# Redesigning an antibody against a streptococcal acetyltransferase

Our target is a putative GNAT-family acetyltransferase from Streptococcus.

Target sequence: MLYREIQDSDIERLEELYQKEKWTSFKSHMIQSLKDKSHWVIAEEDGNICGFARYITDGVLTVYLCELIVATDFRQQGIGRSLIQEIFSRHVGLRIDLASFNDDFYDRLSFRKIGSAYRNYGERNTDS

Starting antibody Fv, with each chain numbered sequentially: VH: QVQLVQSGAEVKKPGASVKVSCKASGYNVDTFIIHWVRQAPGQGLEYMGWITIKYGKTNYAQKFQGRVTMTRDTSISTVYMEVRRLRSDDTAVYYCATLFMEFDVWGQGTLVTVSS VL: DIVMTQSPSSLSASVGDRVTITCRASQNIDFALHWYQHEPGKAPKLLIYAADRLKGGVTSRFSGSGSGTDFTLTISTLQPEDFATYYCLQLYGLLWTFGGGTKVDIK

Backbone model:
């Protein structure tokens, strides 16, 4: 299993993975826009993308883990743990913060619940 | 299964240098951060610093700045820790370790003896 | 530099005793603290990670507590195999620091 940087050729497969998790706003044009404005770890084996993580960081204190997705057929193989380990290897000494939708997974990886997550939206351009 | 295997014991004279190897084997070892820790006879555990296998990034504890160099060879998943200008108080068992939350793997230790 | 002050430096205890070991950090380290057991001639053994999480395969006689600056390792009922030296390790900083160690000896 290779843990590598995102490539332009990955975008179509990443959209498929997002859609399978019902994250329907992550279309190819959105992923293309995010590609250079955030950081990515791609888990690949034999040309297949098995999972990925997208995160942002200030480079000083905090990594915020935006999404972590492991393809259904590749679950229970430690890929999620390895995605996080790669992030820590890139950013030694920084903490990883996230909003969890799978508490058991992150608890097993020694994450601690530190509070509640809140989300709000500003006014959106509805230029349709 | 992840394992860390270190090079064998060494005897050195004061003023020499020593280079200890630590080979990582197992699944996904390229993402590892390798930490170096030593214990001198009758002393506690002393943290020396770290190196990333994949990226070759390093950081050294202040006590070892200027005397310690860590390098790696990604083709064989091996890191090296070199201590220069050895003194008798550098006599210790040197450990490499990868410590990721509950994930805790240590090398077997390498005794380095510095004597006249 | 984050300084870890571990106490006591040594103690004598009998099998069956409750043992308590403390570490104090020179600054807030949140929960970024591990507890290790160490016997001469062996690699250190992780007991407790993230201040209060028991490592898989480690006996439940060991427990950890605390956050911020004050941390405690407790051995509820000391067994013959528990006579060793114990270390805390802070993992908050870019560079890590061990406490000075606590040697637990047979009384």
């Amino acid at each position: 299993m290779l843990y590598r940087e995102i490539q332009d050729s990955d975008i179509e497969r990443l959209e498929e993975l997002y859609q399978k998790e019902k994250w329907t706003s992550f279309k190819s044009h959105m992923i293309q826009s995010l590609k250079d404005k955030s950081h990515w770890v791609i888990a690949e084996e034999d040309g297949n993308i098995c999972g990925f993580a997208r995160y942002i960081t200030d480079g000083v204190l905090t990594v915020y883990l935006c999404e972590l997705i492991v393809a259904t057929d590749f679950r229970q193989q430690g890929i999620g743990r390895s995605l996080i380990q790669e992030i820590f290897s890139r950013h030694v000494g920084l903490r990883i913060d996230l909003a969890s939708f799978n508490d058991d997974f992150y608890d097993r990886l020694s994450f601690r619940k530190i509070g509640s997550a809140y989300r709000n939206y500003g006014e959106r351009n509805t230029d349709s | 299964q992840v394992q860390l295997v270190q090079s064998g014991a060494e005897v050195k004279k004061p003023g020499a240098s020593v280079k200890v190897s630590c080979k990582a084997s197992g699944y996904n070892v390229d993402t590892f951060i390798i930490h170096w820790v030593r214990q001198a006879p009758g002393q506690g555990l002393e943290y020396m610093g770290w190196i990333t296998i994949k990226y070759g990034k390093t950081n050294y504890a202040q006590k070892f700045q200027g005397r310690v160099t860590m390098t790696r060879d990604t083709s064989i998943s091996t890191v090296y820790m070199e201590v220069r200008r050895l003194r008798s108080d550098d006599t210790a068992v040197y450990y490499c370790a990868t410590l990721f939350m509950e994930f805790d793997v240590w090398g077997q230790g390498t005794l380095v003896t510095v004597s006249s | 530099d984050i300084v870890m002050t571990q106490s006591p430096s040594s103690l004598s205890a009998s099998v069956g005793d409750r043992v308590t070991i403390t570490c104090r950090a020179s600054q807030n380290i949140d929960f970024a603290l591990h507890w290790y057991q160490h016997e001469p001639g062996k690699a250190p053994k992780l007991l407790i990670y993230a201040a209060d999480r028991l490592k898989g395969g480690v006996t439940s006689r060991f427990s950890g507590s605390g956050s911020g600056t004050d941390f405690t390792l407790t051995i509820s009922t000391l067994q013959p195999e528990d006579f060793a030296t114990y270390y805390c390790l802070q993992l908050y900083g870019l560079l890590w620091t061990f406490g000075g160690g606590t040697k637990v000896d047979i009384k």

Every structure and binding effect here is computed; nothing is measured.

## Trial 1: heavy-chain asparagine 28 to lysine, phenylalanine 32 to isoleucine, tyrosine 55 to leucine

We begin with Asn28 touching target Tyr3 and Ser82, Phe32 grazing target Gln85, and Tyr55 hydrogen-bonding to target Glu86 and Arg90. Predicted binding is sharply reduced. No reliable structure emerges, though leucine's inability to make those bonds may contribute.

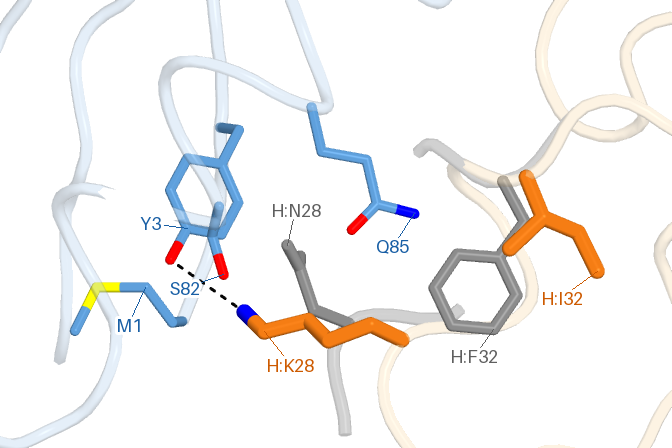
Heavy-chain asparagine 28 to lysine and phenylalanine 32 to isoleucine near target Tyr3, Ser82 and Gln85, with old side chains gray, new ones orange and target residues blue. These views use one predicted model apiece and draw its polar contacts as dashes; a bond that most other predictions lack is treated as absent in the text.

## Trial 2: heavy-chain tyrosine 27 to valine, tyrosine 55 to asparagine, phenylalanine 100 to serine

Tyr27 rests on target Met1, Tyr55 on target Ser89 and Arg90, and Phe100 on target Arg81, Ile84, Gln85 and Phe88. This combination is predicted to be very harmful. Its placement is uncertain; removing three aromatic rings plausibly sacrifices too much packing.

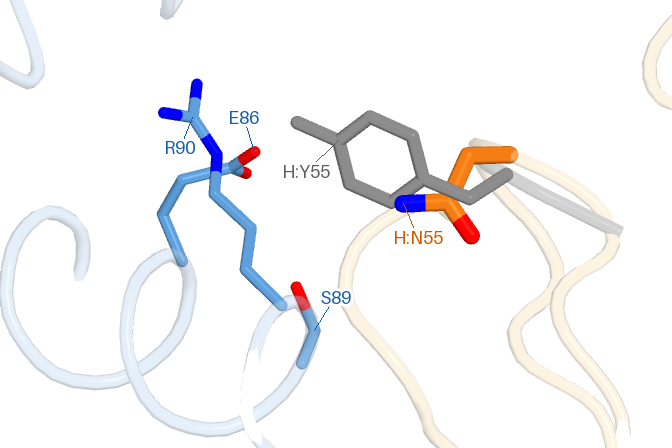
Heavy-chain tyrosine 55 to asparagine, with target Glu86, Ser89 and Arg90.

## Trial 3: heavy-chain tyrosine 27 to threonine, asparagine 28 to tryptophan; light-chain alanine 50 to tyrosine

Tyr27 touches target Met1, Asn28 bonds to target Ser82, and Ala50's backbone bonds to target Arg112. Predicted binding is essentially unchanged, so we keep the parent, our best design so far. Both bonds survive. Thr27 loses contact, while Trp28 reaches target Gly78, perhaps compensating. Tyr50 takes over packing on target Ser110 from light-chain Tyr49.

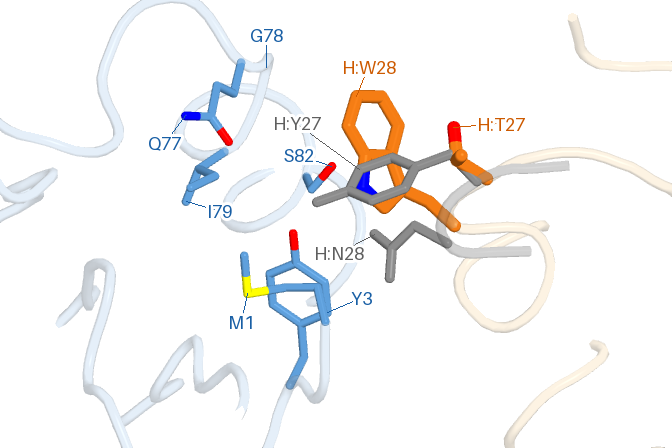
Heavy-chain tyrosine 27 to threonine and asparagine 28 to tryptophan, with target Met1, Tyr3, Gly78 and Ser82.

## Trial 4: heavy-chain tyrosine 27 to glycine; light-chain tyrosine 49 to isoleucine, aspartate 52 to glutamate

Here Tyr27 meets target Met1, framework residue Tyr49 meets target Ser110, and Asp52 forms a salt bridge with target Arg112. The changes are predicted to be harmless, without displacing the parent. Ile49 and Glu52 preserve their predecessors' contacts. Gly27 makes none consistently, suggesting that touching target Met1 matters little.

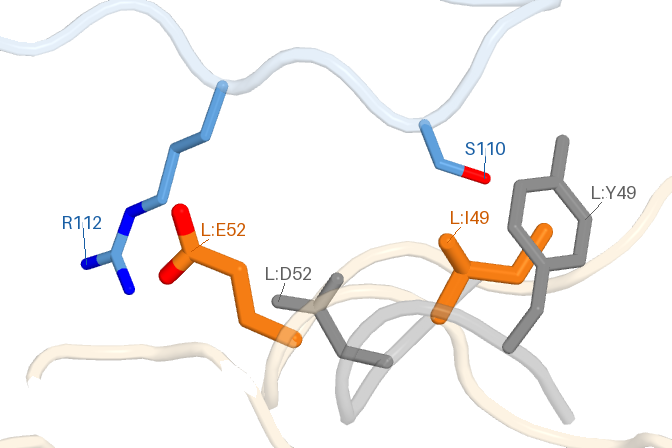
Light-chain tyrosine 49 to isoleucine and aspartate 52 to glutamate, with target Ser110 and Arg112.

## Trial 5: heavy-chain threonine 31 to aspartate, tyrosine 55 to histidine; light-chain tyrosine 92 to isoleucine

Thr31 lies against target Gln85 and Glu86, Tyr55 bonds to target Glu86 and Arg90, and Tyr92 has no lasting contact. The variant underperforms in silico. Notice that Asp31 puts negative charge beside target Glu86, a likely repulsion. His55 keeps its bond to that glutamate but loses the one to the arginine.

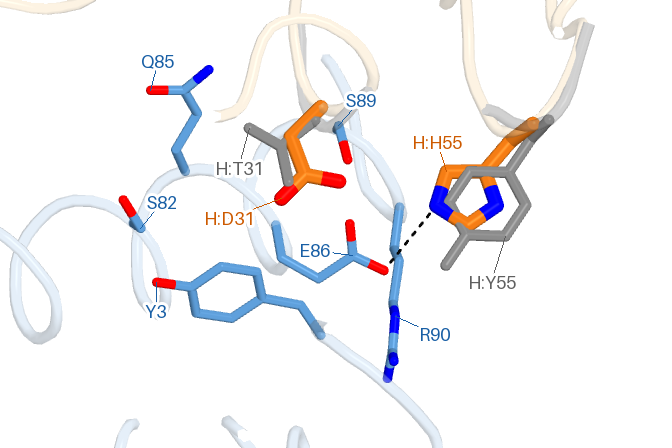
Heavy-chain threonine 31 to aspartate and tyrosine 55 to histidine, with target Gln85, Glu86 and Arg90.

## Trial 6: heavy-chain asparagine 28 to leucine, tyrosine 55 to glutamate; light-chain aspartate 52 to asparagine

Each original residue has a polar partner: Asn28 has target Ser82, Tyr55 target Glu86, and Asp52 target Arg112. The changes are expected to reduce affinity greatly. Without a trustworthy structure, we can only suspect lost polar pairings and repulsion between Glu55 and target Glu86.

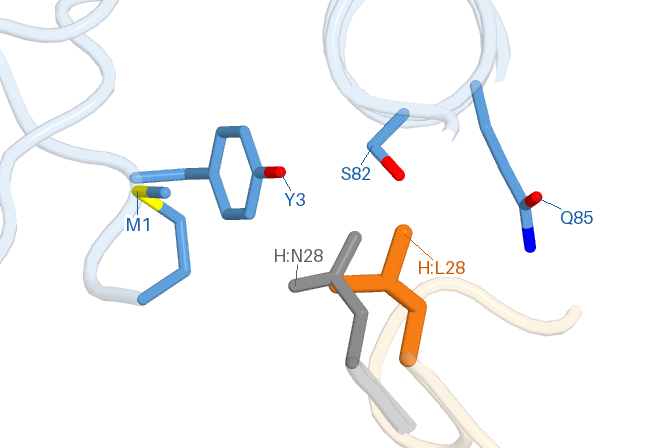
Heavy-chain asparagine 28 to leucine, with target Tyr3 and Ser82.

## Trial 7: heavy-chain isoleucine 33 to proline, lysine 54 to asparagine; light-chain aspartate 52 to arginine

Ile33 packs against target Ser89 and Val92, while Lys54 and Asp52 form salt bridges with target Glu86 and Arg112, respectively. Predicted binding is severely reduced. The complex is modelled too uncertainly to interpret, but proline could distort CDR-H1, and Arg52 could repel target Arg112.

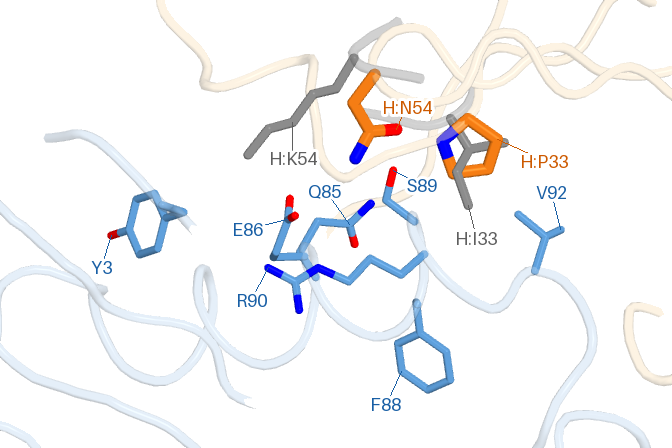
Heavy-chain isoleucine 33 to proline and lysine 54 to asparagine, overlaid on the parent's pose, with target Glu86, Ser89 and Val92.

## Trial 8: heavy-chain tyrosine 27 to phenylalanine, isoleucine 33 to glutamine, phenylalanine 103 to tryptophan

Tyr27 contacts target Met1, Ile33 spans target Ser89 and Val92, and Phe103 brushes target Arg81. Together, the changes are predicted to be harmful. Phe27 moves to target Gly78, and Trp103 makes only glancing contact. Gln33 loses target Ser89, and its polar amide may suit the valine poorly.

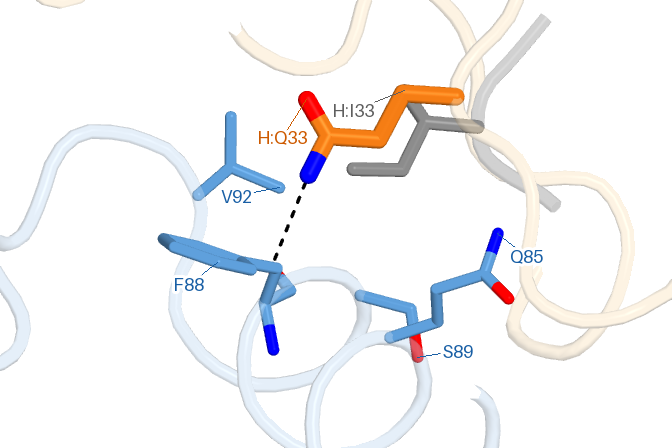
Heavy-chain isoleucine 33 to glutamine, with target Ser89 and Val92.

## Trial 9: heavy-chain phenylalanine 32 to isoleucine, tyrosine 55 to arginine, methionine 101 to leucine

Phe32 skims target Gln85, Tyr55 bonds to target Glu86 and Arg90, and Met101 lies along target Leu109, Ser110 and Phe111. This variant underperforms badly in silico. No dependable arrangement appears, although positive Arg55 beside target Arg90 is one suspect.

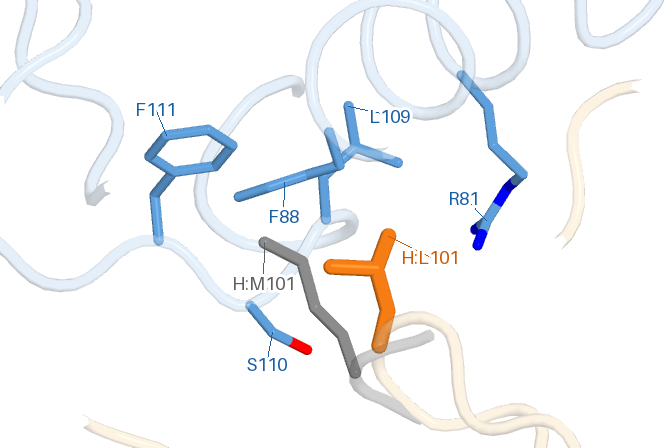
Heavy-chain methionine 101 to leucine, with target Leu109, Ser110 and Phe111.

## Trial 10: heavy-chain asparagine 28 to aspartate, tyrosine 55 to histidine; light-chain leucine 94 to asparagine

Asn28 touches target Tyr3 and Ser82, Tyr55 bonds to target Glu86 and Arg90, and Leu94 leans on target Val92. Predicted binding is improved, and all three changes enter the parent.

Asp28 now hydrogen-bonds to both target Tyr3 and Ser82, and Asn94 bonds to target Val92's backbone. His55 makes the same contacts as in trial 5, so the added bonds elsewhere seem the likelier explanation.

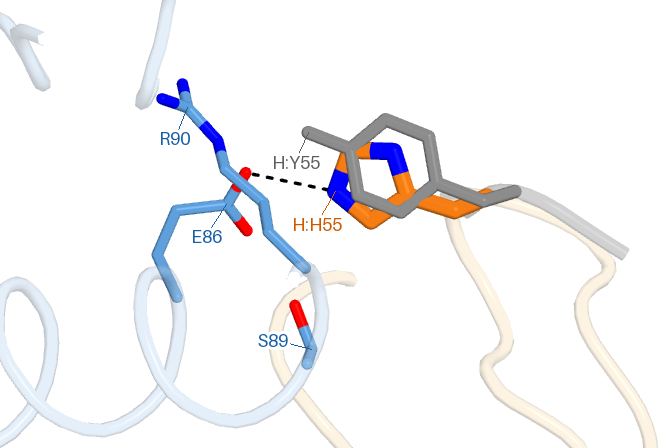
Heavy-chain tyrosine 55 to histidine, with target Glu86, Ser89 and Arg90.

## Trial 11: heavy-chain methionine 101 to asparagine, phenylalanine 103 to tyrosine; light-chain tyrosine 49 to lysine

In this parent, Met101 contacts target Phe88, Leu109 and Ser110, Phe103 grazes target Arg81, and Tyr49 meets target Ser110. Predicted binding is about unchanged, and the parent stays. Asn101 touches target Arg81 and Leu109, while Lys49 scarcely reaches the serine. A hydrogen bond from Tyr103 to target Arg81 may offset lost packing.

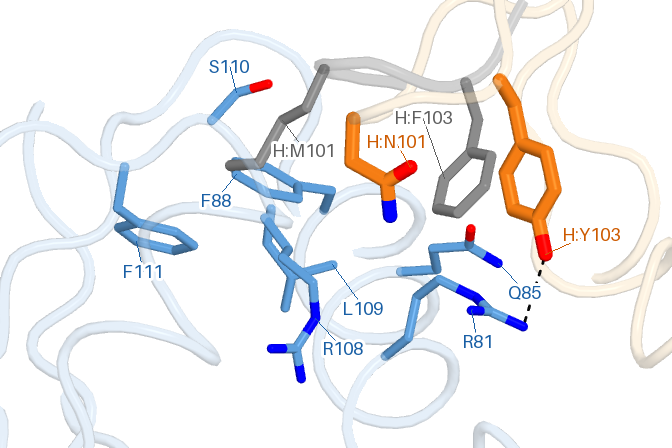
Heavy-chain methionine 101 to asparagine and phenylalanine 103 to tyrosine, with target Arg81, Phe88 and Leu109.

## Trial 12: heavy-chain aspartate 28 to tyrosine, phenylalanine 103 to leucine; light-chain aspartate 52 to glutamate

Asp28 bonds to target Tyr3 and Ser82, Phe103 brushes target Arg81, and Asp52 pairs with target Arg112. We expect these changes to reduce affinity. Glu52 keeps the salt bridge, but Leu103 loses contact and Tyr28 packs without hydrogen bonding, probably a poor exchange.

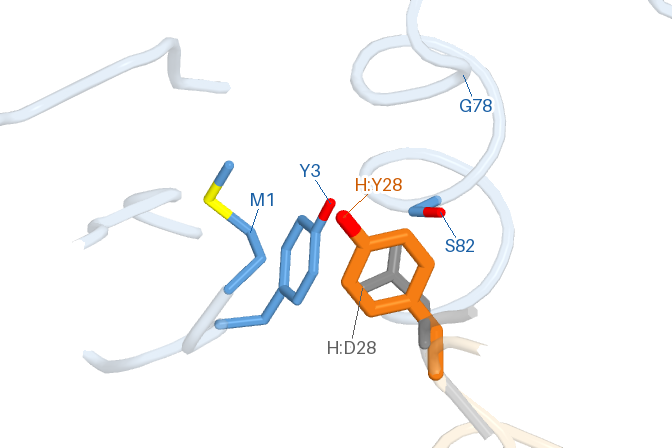
Heavy-chain aspartate 28 to tyrosine, with target Met1, Tyr3 and Ser82.

## Trial 13: heavy-chain tyrosine 27 to phenylalanine, lysine 54 to asparagine, glutamate 102 to proline

Tyr27 now only skims the target around Met1 and Gly78. Lys54 engages target Glu86 and Tyr3's backbone, and Glu102 bonds to target Ser110. The variant outperforms the parent in silico and replaces it.

Phe27 settles against target Gln77 and Gly78, Asn54 hydrogen-bonds to target Glu86, and Pro102 meets target Arg81. Closer packing or a stiffer CDR-H3 may help. Phe27 and Asn54 each appeared in a losing trial, so accompanying changes evidently matter.

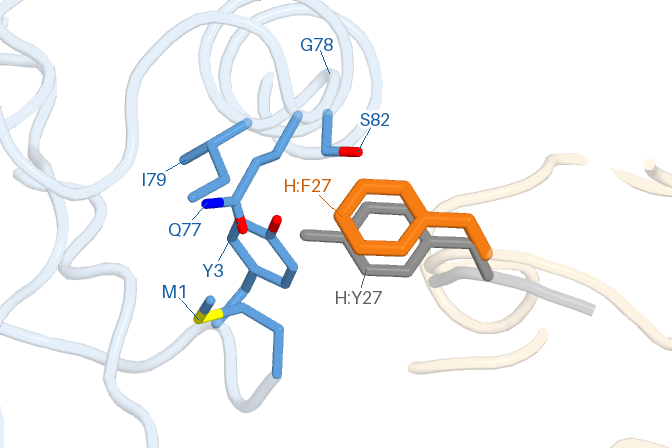
Heavy-chain tyrosine 27 to phenylalanine, with target Met1, Gln77 and Gly78.

## Trial 14: heavy-chain phenylalanine 32 to leucine, lysine 57 to serine; light-chain aspartate 30 to glutamate

Phe32 now rests on target Gln85, Lys57 bonds to target Arg90's backbone, and Asp30 makes no lasting contact. The set is predicted to be helpful, so we carry it forward. Yet Leu32 and Ser57 only graze the target, and Glu30 still has no steady partner. The contacts do not explain this gain.

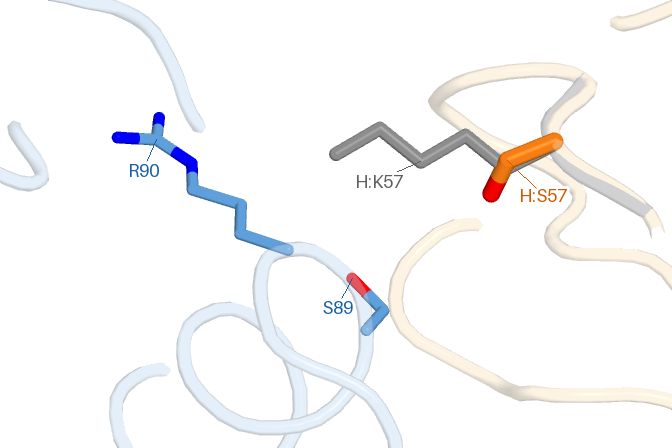
Heavy-chain lysine 57 to serine, with target Ser89 and Arg90.

## Trial 15: heavy-chain aspartate 28 to serine, asparagine 54 to glutamine, proline 102 to aspartate

Asp28 holds target Tyr3 and Ser82, Asn54 bonds to target Glu86, and Pro102 now skims target Arg108 and Ser110. Predicted binding is reduced. Gln54 adds a bond to target Tyr3's backbone, and Asp102 forms a salt bridge with target Arg81. However, Ser28 loses target Ser82 and heavy-chain Phe103 stops packing against target Arg81, which may outweigh those gains.

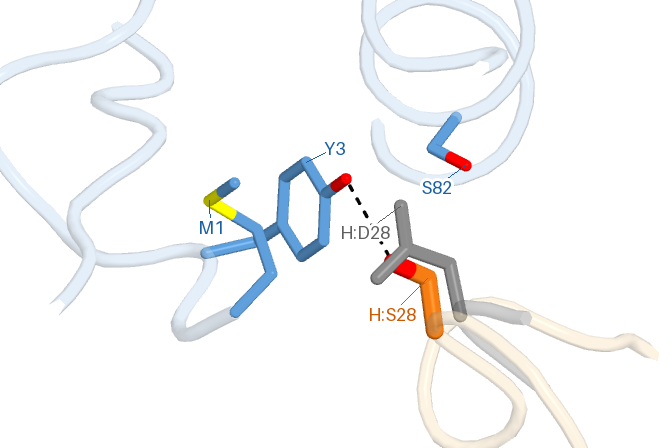
Heavy-chain aspartate 28 to serine, with target Tyr3 and Ser82.

## Trial 16: heavy-chain phenylalanine 103 to tyrosine; light-chain tyrosine 49 to histidine, glycine 93 to tryptophan

Phe103 nestles against target Arg81, Arg108 and Leu109, Tyr49 touches target Ser110, and light-chain Gly93 grazes target Gly93. This variant underperforms in silico. His49 bonds to the serine and Trp93 reaches target Leu61, but Tyr103 keeps only target Arg81. That lost packing may be the cost.

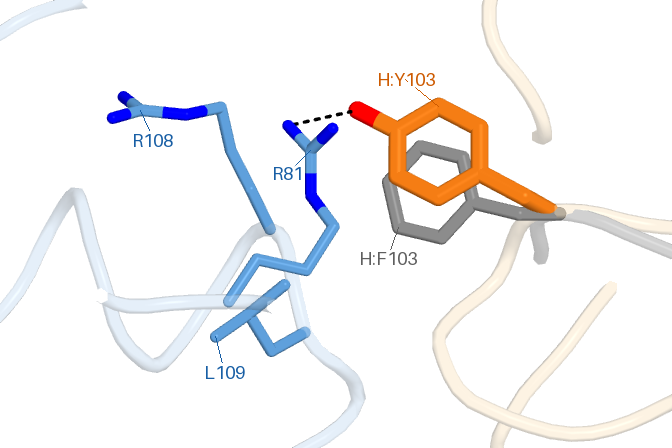
Heavy-chain phenylalanine 103 to tyrosine, with target Arg81, Arg108 and Leu109.

## What this target wants

Our best design comes from trial 14 and includes the changes from trials 10 and 13. Its predicted binding is greatly improved over the start, with a confidently modelled interface.

Final sequence: VH: QVQLVQSGAEVKKPGASVKVSCKASGFDVDTLIIHWVRQAPGQGLEYMGWITINHGSTNYAQKFQGRVTMTRDTSISTVYMEVRRLRSDDTAVYYCATLFMPFDVWGQGTLVTVSS VL: DIVMTQSPSSLSASVGDRVTITCRASQNIEFALHWYQHEPGKAPKLLIYAADRLKGGVTSRFSGSGSGTDFTLTISTLQPEDFATYYCLQLYGNLWTFGGGTKVDIK

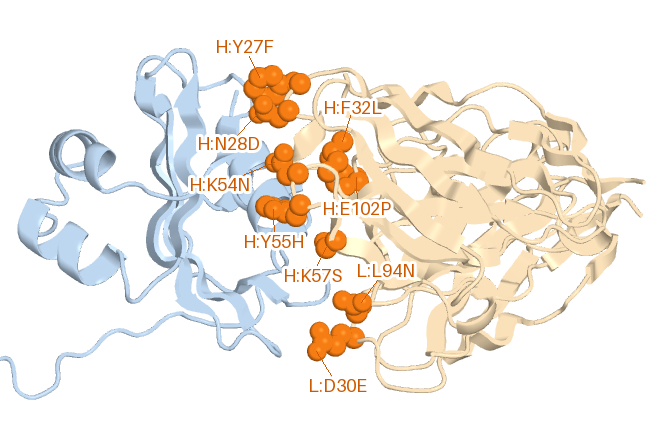
The final complex, with the target pale blue, the antibody pale orange and changed side chains as orange spheres.

Because changes always came in threes, individual preferences remain inferences. The predictions favor hydrophobic packing along the target's helices by heavy-chain Phe100 and Phe103, with heavy-chain Ile33 and Trp50 covering target Val92 and heavy-chain Phe27 beside target Gly78.

Around that packing, they favor well-placed polar groups. Heavy-chain Asp28 bonds to target Tyr3 and Ser82, heavy-chain Asn54 and His55 to target Glu86, and light-chain Asn94 to target Val92's backbone. An acid at light-chain 52 pairs with target Arg112.

They argue against an acid at heavy-chain 31 beside target Glu86, a polar residue or proline at heavy-chain 33, and losing the charge at light-chain 52. Finally, they favor keeping tyrosine or histidine at heavy-chain 55: every variant with another residue there has far weaker predicted binding.